User: The target is barstar (barnase inhibitor) from Micromonospora: MSASWVIDLDGDVDRATLGRLRAVLGLSEVGRLGDDWDELFGEVKRTIAGVSTNVGLWRDVDSRGWRLDIDLLAEPDDSDVQDLLAAVRAQVEAAGVQVASIASRR

The starting antibody Fv, numbered sequentially along each chain, is: VH: QITLKESGPTLVKPTQTLTLTCTFSGFSLTKSYIGISWIRQPPGKALEWLASITGSGNKQNNPSLKSRLTVTKDTSKNQVVLTMTNMDPVDTATYYCARGLLFLGQLRQFRVWGQGTLVTVSS VL: DIQMTQSPSSLSTSVGDRVTITCRASQGIYFLLAWYQQKPGKAPKLLIYAANRLKSGVASRFSGSGSGTDFTFTISSLQPEDVATYFCQQYLSAPYTFGQGTKLEIK

Folding the sequences together gives this model.
Amino acid sequence: MSASWVIDLDGDVDRATLGRLRAVLGLSEVGRLGDDWDELFGEVKRTIAGVSTNVGLWRDVDSRGWRLDIDLLAEPDDSDVQDLLAAVRAQVEAAGVQVASIASRR
Amino acid sequence: QITLKESGPTLVKPTQTLTLTCTFSGFSLTKSYIGISWIRQPPGKALEWLASITGSGNKQNNPSLKSRLTVTKDTSKNQVVLTMTNMDPVDTATYYCARGLLFLGQLRQFRVWGQGTLVTVSS
Amino acid sequence: DIQMTQSPSSLSTSVGDRVTITCRASQGIYFLLAWYQQKPGKAPKLLIYAANRLKSGVASRFSGSGSGTDFTFTISSLQPEDVATYFCQQYLSAPYTFGQGTKLEIK
Repeated sequence: MSASWVIDLDGDVDRATLGRLRAVLGLSEVGRLGDDWDELFGEVKRTIAGVSTNVGLWRDVDSRGWRLDIDLLAEPDDSDVQDLLAAVRAQVEAAGVQVASIASRR
Repeated sequence: QITLKESGPTLVKPTQTLTLTCTFSGFSLTKSYIGISWIRQPPGKALEWLASITGSGNKQNNPSLKSRLTVTKDTSKNQVVLTMTNMDPVDTATYYCARGLLFLGQLRQFRVWGQGTLVTVSS
Repeated sequence: DIQMTQSPSSLSTSVGDRVTITCRASQGIYFLLAWYQQKPGKAPKLLIYAANRLKSGVASRFSGSGSGTDFTFTISSLQPEDVATYFCQQYLSAPYTFGQGTKLEIK
């Protein structure tokens, strides 16, 4: 049972898109696009599809690629994880962002 | 480009107080999710985390040393200061400062390190 | 405190060889593990975080795997510039603790 997942986002995230991602995922307003050294752009602990999750929105300092880190410190069933990931994908897509890949950190 | 540099005395006598300064550039220590940590490495031994301070001023100390450690910051000078009391020869080590990220209040890995400064404690 | 135990403590091998270093945590740390490279007289450099994620700009010959208590660091084809000491670090909880290191040398 995986405890962590990464969702790589496709494309750039501008100010309007960042605002939509924060709104749909319930993320805090941390990080500023204009600060090149900023890496964390939102965080929340919430229940998604019945699973308690820690969600972080990150921009890699070097590649400038965007990702969501999904951390599960409770160990739900595989079907609950799949429901969680589907819900997160749907929220990301509702914000106008395409998902490039989803991978576990096993 | 983010850089950190340690400064302070290289020789300290037993019982004295060590004060080390970490001066950094390329960012401001103003965000709650950014931290500066102090980590030491005795010659030929493992790294040991000592203390951390965040942009919001939150602090963590290694419990085994917490009564000896004080960490403070001066945001306007881009500096973080470690004070360690009652130095002993076993505290001889290279002292590093490092920049790390916090996520939901938990420190993660240390992404950028200073060059380190060797502090020798000897009578 | 969570103890991190590395194996082997030292390793001497040839350019082009595959190198494997292990790290064991005294209790489960999920995936919350980093690997560092430290060259003589230099500060540690982060290579891998979250057990298996390469930091941007790190050569693809480096990799990591594992979760829970048992973790592995691999260099697929050793290069001369990889001579260094390698450390694991847990970041589940303070005090954040490091393995004792593995010194890697070339024969």

All structures and effects on binding here are computed predictions, not measurements.

The first mutant swaps heavy F to E at position 27 and L to Y at 101. F27 touches target W37, and L101 touches target E39 and W58. Is this likely to harm binding?

Model: Yes, it is predicted to be very harmful, with no reliable pose. Charge beside the tryptophan or crowding at 101 could be responsible. The start remains the best design so far.

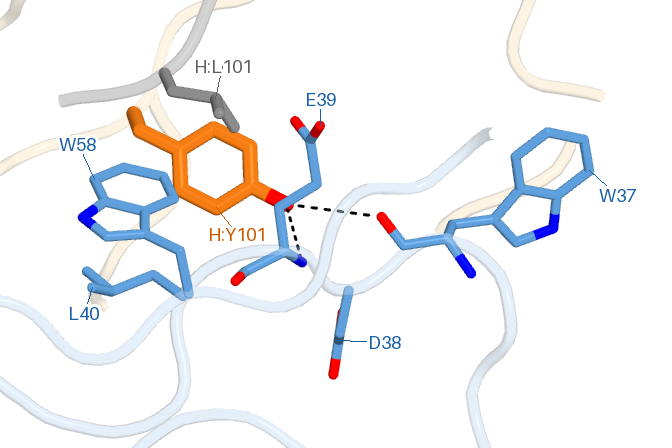
Heavy L to Y at 101 near target E39 and W58, with the old side chain gray, the new orange and target residues blue. Dashes in these pictures mark polar contacts in a single prediction; the text follows the consensus of the predictions, so the two can differ.

User: Heavy I34 also rests against target W37. Does I to R at position 34 sacrifice predicted strength?

Model: Yes, a great deal, and no convincing complex emerges. W37 probably needs a compact, nonpolar neighbor here.

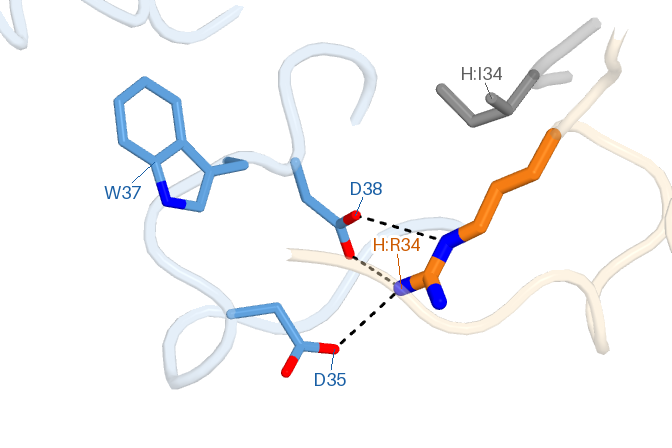
Heavy I to R at 34, near target D35, W37 and D38.

User: Heavy F103 covers target E43, N54, V55, G56 and W58. Heavy L104 touches target E43, V44 and N54, with a backbone hydrogen bond to E43. F to M at 103 plus L to F at 104: good idea or bad?

Model: Neither, really. Predicted binding holds steady, and the pair is not kept. Methionine gives up target E43 and G56, while phenylalanine adds target K45 but loses the hydrogen bond. Gains and losses, here and elsewhere, may cancel.

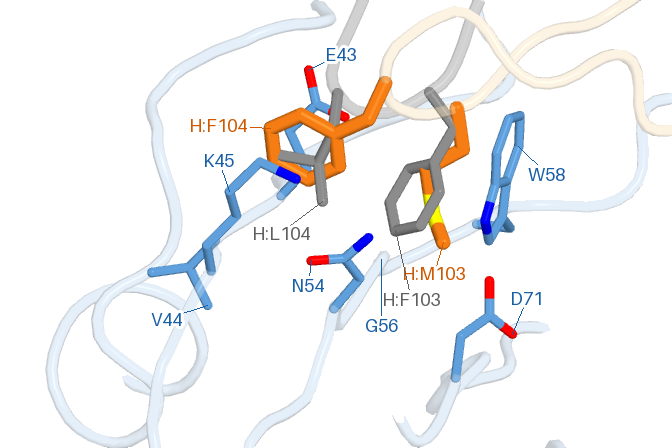
Heavy F to M at 103 and L to F at 104, with target E43, K45, N54 and W58.

User: Light F31 lies against target A3, S4, D71 and R105. Is F to E at position 31 likely to hurt?

Model: Yes, modelled binding suffers badly and the placement is uncertain. Glutamate probably forfeits the ring's packing and repels target D71.

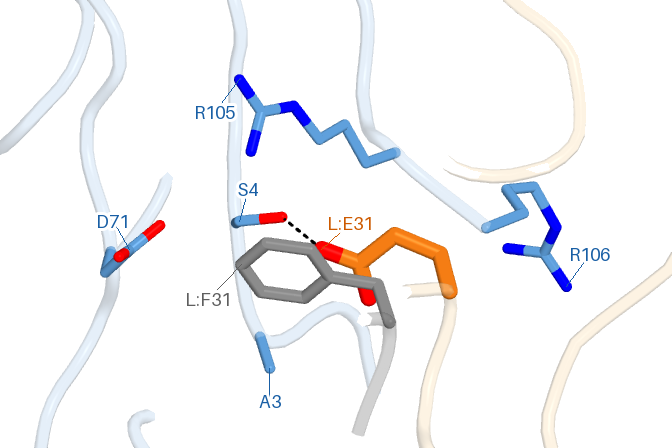
Light F to E at 31, beside target A3, S4 and D71.

User: Do heavy F to D at 27, heavy L to E at 101 and light N to M at 52 cost strength? The originals touch target W37, the E39 and W58 pair, and R105, respectively.

Model: Yes, predicted strength falls steeply, without a dependable structure. An acid facing target E39 is a plausible culprit, though no swap is isolated.

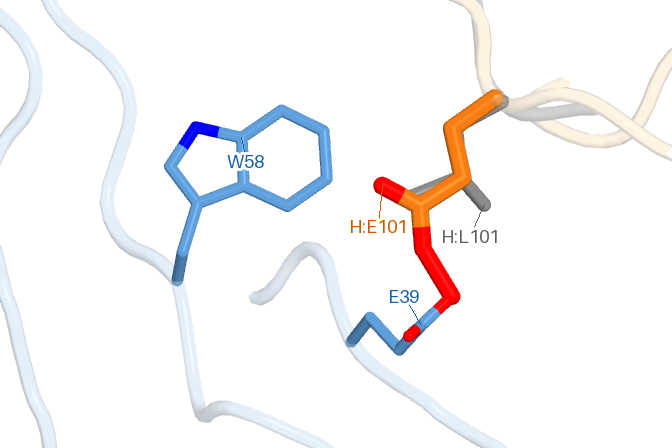
Heavy L to E at 101, with target E39 and W58.

User: Heavy F103 sits on the target strand around V55, and heavy R111 forms a salt bridge with target E39. F to N at 103 with R to K at 111: good or bad?

Model: Bad; expected binding drops sharply and the pose is unresolved. Asparagine may be too polar for that patch, or lysine may bridge less well.

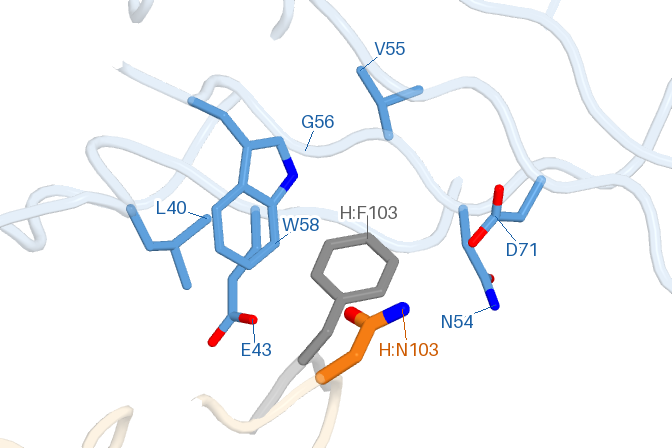
Heavy F to N at 103, overlaid on the earlier pose near target V55, G56 and W58.

User: Heavy G26 and S28 only graze target W37, while heavy R99 hydrogen-bonds to its backbone and pairs with target E39. Are G to R at 26, S to P at 28 and R to L at 99 likely to be harmful?

Model: No, they are predicted to help, making this the best design so far. Heavy R26 brushes target D36, heavy P28 brushes target W37, heavy L99 has no lasting contact, and heavy F27 leaves W37. These contacts don't explain the gain. Proline might stiffen the loop, but no single swap earns the credit.

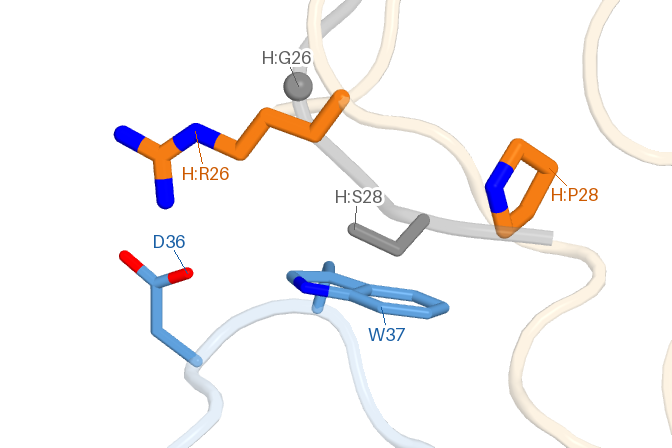
Heavy G to R at 26 and S to P at 28, near target D36 and W37.

User: On that design, heavy F103 still spans target E43, N54, V55, G56 and W58. Does F to L at position 103 sacrifice strength?

Model: No, predicted strength improves greatly, and the swap is kept. Leucine retains target V55, G56 and W58. Heavy Y33 gains packing against target E39 and a hydrogen bond to its backbone, while light S56 leaves target D62. A smaller hydrophobe may let neighboring loops settle closer.

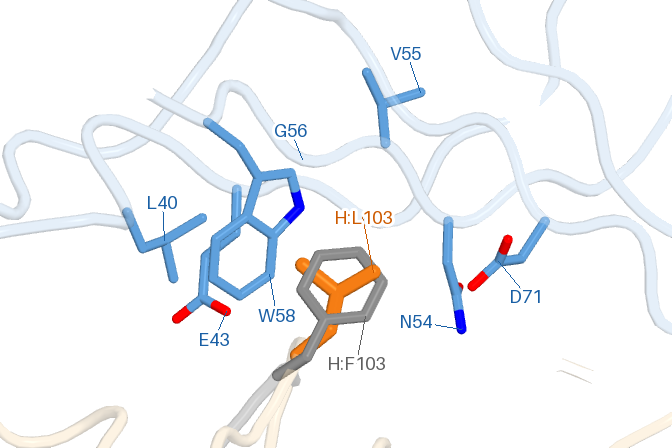
Heavy F to L at 103, against target V55, G56 and W58.

User: Heavy L104 now touches target E43, V44, K45 and N54, with its backbone bonded to E43. L to F at position 104 alone: good idea or bad?

Model: Bad; computed binding plunges, leaving no trustworthy pose. This ring is tolerated in the earlier mutant with heavy M103, so room for it probably depends on its surroundings.

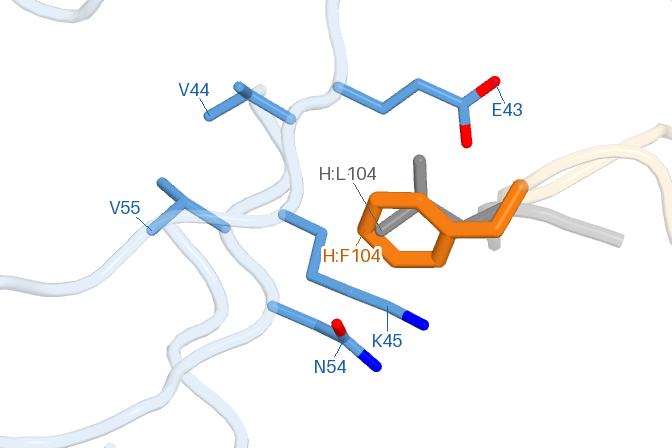
Heavy L to F at 104, by target E43, V44, K45 and N54.

User: Take heavy L to I at that same position 104, plus R to K at 108, where arginine touches target W58 and pairs with D69. Is harm likely?

Model: No, a benefit is predicted, and both join the best design so far. Isoleucine keeps leucine's contacts. Lysine leaves target W58 but bridges both D69 and D71, despite sitting near the target's positive R105. Either the added bridge or isoleucine's strand-favoring shape could explain it.

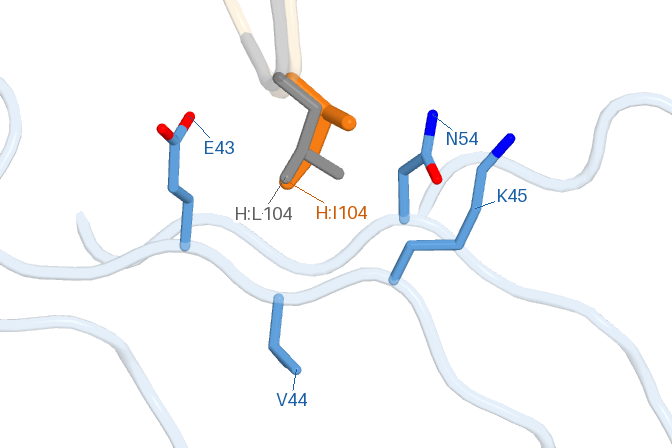
Heavy L to I at 104, by target E43, V44, K45 and N54.

User: Heavy I104 holds the target's E43 to K45 stretch and N54, and light F31 meets target A3, S4 and D71. Do heavy I to Y at 104 and light F to H at 31 give up strength?

Model: Yes, the predicted loss is large, with no settled arrangement. Tyrosine may crowd its site, and histidine may pack less well than phenylalanine.

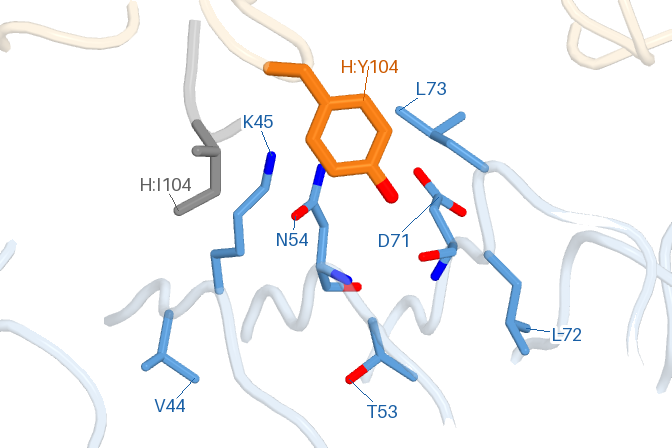
Heavy I to Y at 104, overlaid on the earlier pose near target V44, K45 and N54.

User: And heavy I to Y at position 104 alone, against that same stretch: good or bad?

Model: Bad; modelled binding again collapses without a clear pose. Tyrosine is enough to do the damage, probably through its bulk.

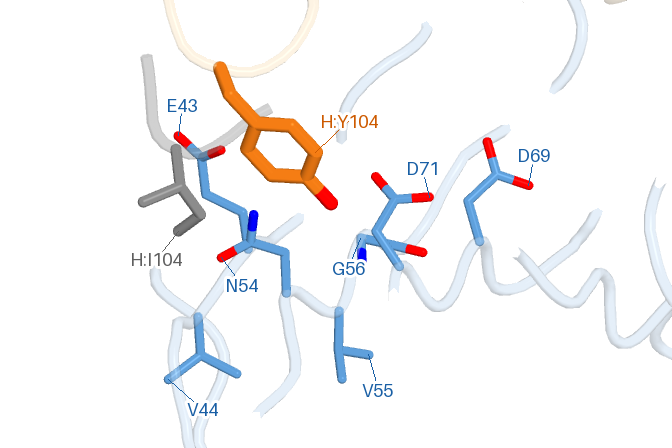
Heavy I to Y at 104, with target E43, V44 and N54.

User: Next come heavy I to F at 104, heavy R to G at 111 and light A to L at 94. I104 bonds to target E43, R111 pairs with target E39, and A94 has no stable contact. Is this likely to hurt?

Model: Yes, severe harm is predicted, and the antibody cannot be placed reliably. Both the bulky ring and removal of the salt bridge are suspects.

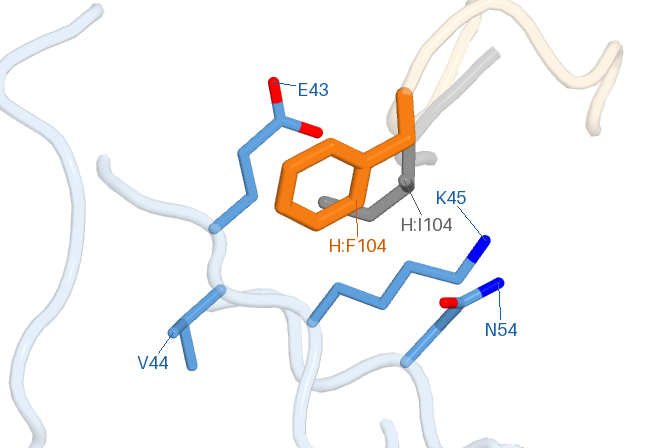
Heavy I to F at 104, near target E43, V44, K45 and N54.

User: Heavy R111 both leans on target E39 and balances its charge. Does R to N at position 111 sacrifice strength?

Model: Yes, predicted strength is far lower. Asparagine makes no steady contact and the pose shifts, separating heavy Y33, L101 and L103 from target V30, E39 and N54, respectively. The arginine seems to anchor the wider interface.

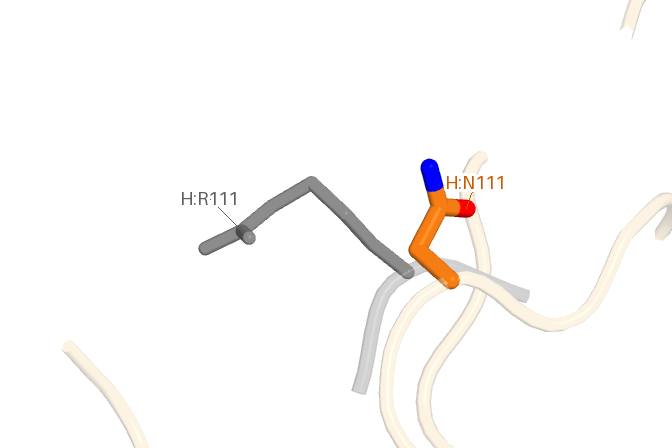
Heavy R to N at 111, with the previous binder overlaid on the new pose.

User: Light F31 rests on target A3, S4 and D71. F to Y at position 31: good idea or bad?

Model: Neither; expected binding is about level, so phenylalanine stays. Tyrosine keeps target A3 and S4 and hydrogen-bonds to D71. However, heavy K108 loses target D69 and light Y30 loses target L73, perhaps offsetting the new bond.

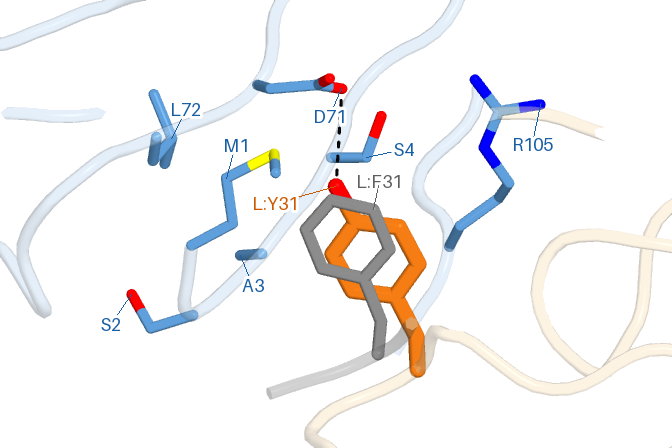
Light F to Y at 31, beside target A3, S4 and D71.

User: Heavy L101 touches target E39 and W58, and heavy I104 lies by target V44 and K45. Are L to K at 101 and I to R at 104 likely to be harmful?

Model: Yes, very harmful in the prediction, which yields no credible pose. Both sites probably favor nonpolar packing despite the nearby acids, though the swaps aren't separated.

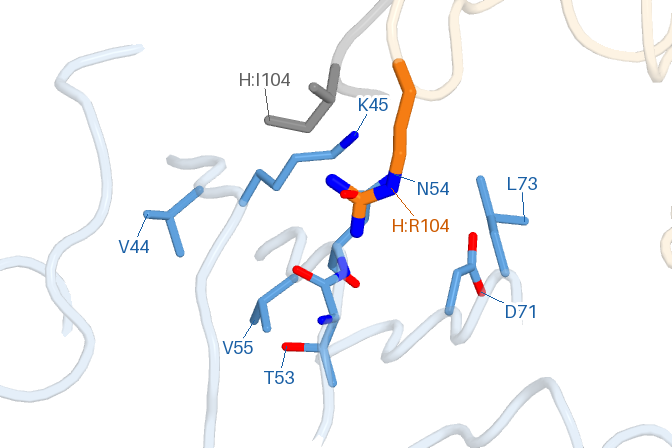
Heavy I to R at 104, overlaid on the earlier pose near target V44, K45 and N54.

User: Heavy R111 bridges to target E39, while light N52 touches target R105 and R106, hydrogen-bonding to the latter's backbone. Do heavy R to L at 111 and light N to E at 52 cost strength?

Model: Yes, much of the computed strength goes. Leucine hardly reaches target E39, glutamate keeps only target R105, and heavy K31 loses its bridge to target D35. New packing elsewhere, including heavy F27 and P28 on target W37, apparently cannot replace the polar links.

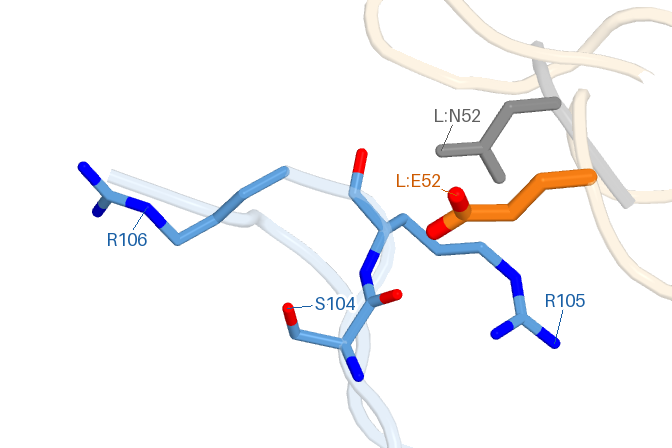
Light N to E at 52, near target R105 and R106.

User: Heavy Y33 touches target V30, E39 and L40, hydrogen-bonding to D38 and the E39 backbone. Heavy I104 bonds to target E43, and light A50 meets target R105. Heavy Y to L at 33, heavy I to L at 104 and light A to V at 50: good or bad?

Model: Bad; predicted binding falls a long way, with no firm pose. Leucine at 104 works in earlier designs, so suspicion falls more on removing tyrosine's hydrogen bonds or crowding target R105.

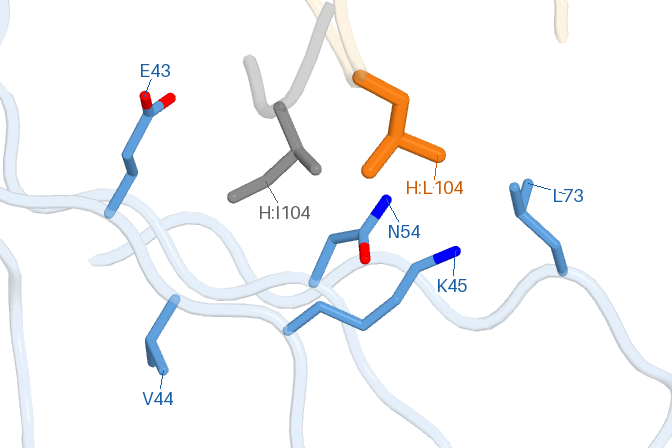
Heavy I to L at 104, overlaid on the earlier pose near target E43, V44 and N54.

User: Which design is best overall?

Model: It carries heavy G to R at 26, S to P at 28, R to L at 99, F to L at 103, L to I at 104 and R to K at 108, with the light chain unchanged. It is predicted to bind far better than the start, through a confidently modelled interface: VH: QITLKESGPTLVKPTQTLTLTCTFSRFPLTKSYIGISWIRQPPGKALEWLASITGSGNKQNNPSLKSRLTVTKDTSKNQVVLTMTNMDPVDTATYYCALGLLLIGQLKQFRVWGQGTLVTVSS VL: DIQMTQSPSSLSTSVGDRVTITCRASQGIYFLLAWYQQKPGKAPKLLIYAANRLKSGVASRFSGSGSGTDFTFTISSLQPEDVATYFCQQYLSAPYTFGQGTKLEIK

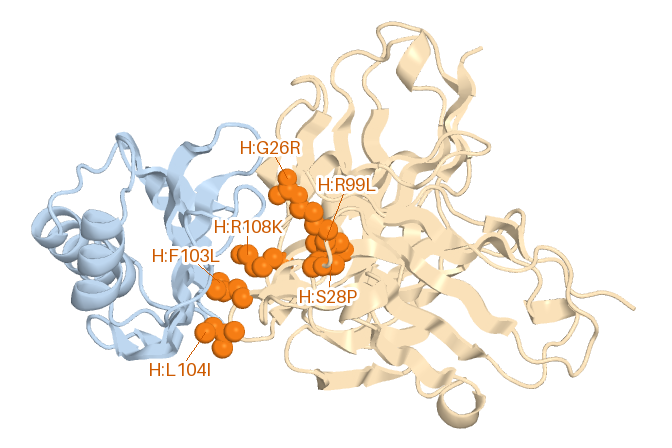
The final complex, with the target pale blue, the binder pale orange and changed side chains as orange spheres.

User: What does this target want from a binder?

Model: The predictions favor medium-sized aliphatic side chains against the target's strands: leucine at heavy 101 and 103 around target W58, and isoleucine or leucine at heavy 104 beside target E43. They favor positive partners for the target's acids, with heavy R111 at E39, heavy K108 at D69 and D71, and heavy K31, never swapped, at D35 and D38. Nonpolar heavy I34 covers target W37, heavy Y33 and light N52 supply hydrogen bonds, and light 31 suits phenylalanine or tyrosine.

The clearest predicted hazards are arginine at heavy 34, glutamate at light 31, losing heavy R111, and aromatic rings at heavy 104 when 103 is leucine. Acids at heavy 27 and charges at heavy 101 also look unfavorable, though that evidence comes only from combined swaps.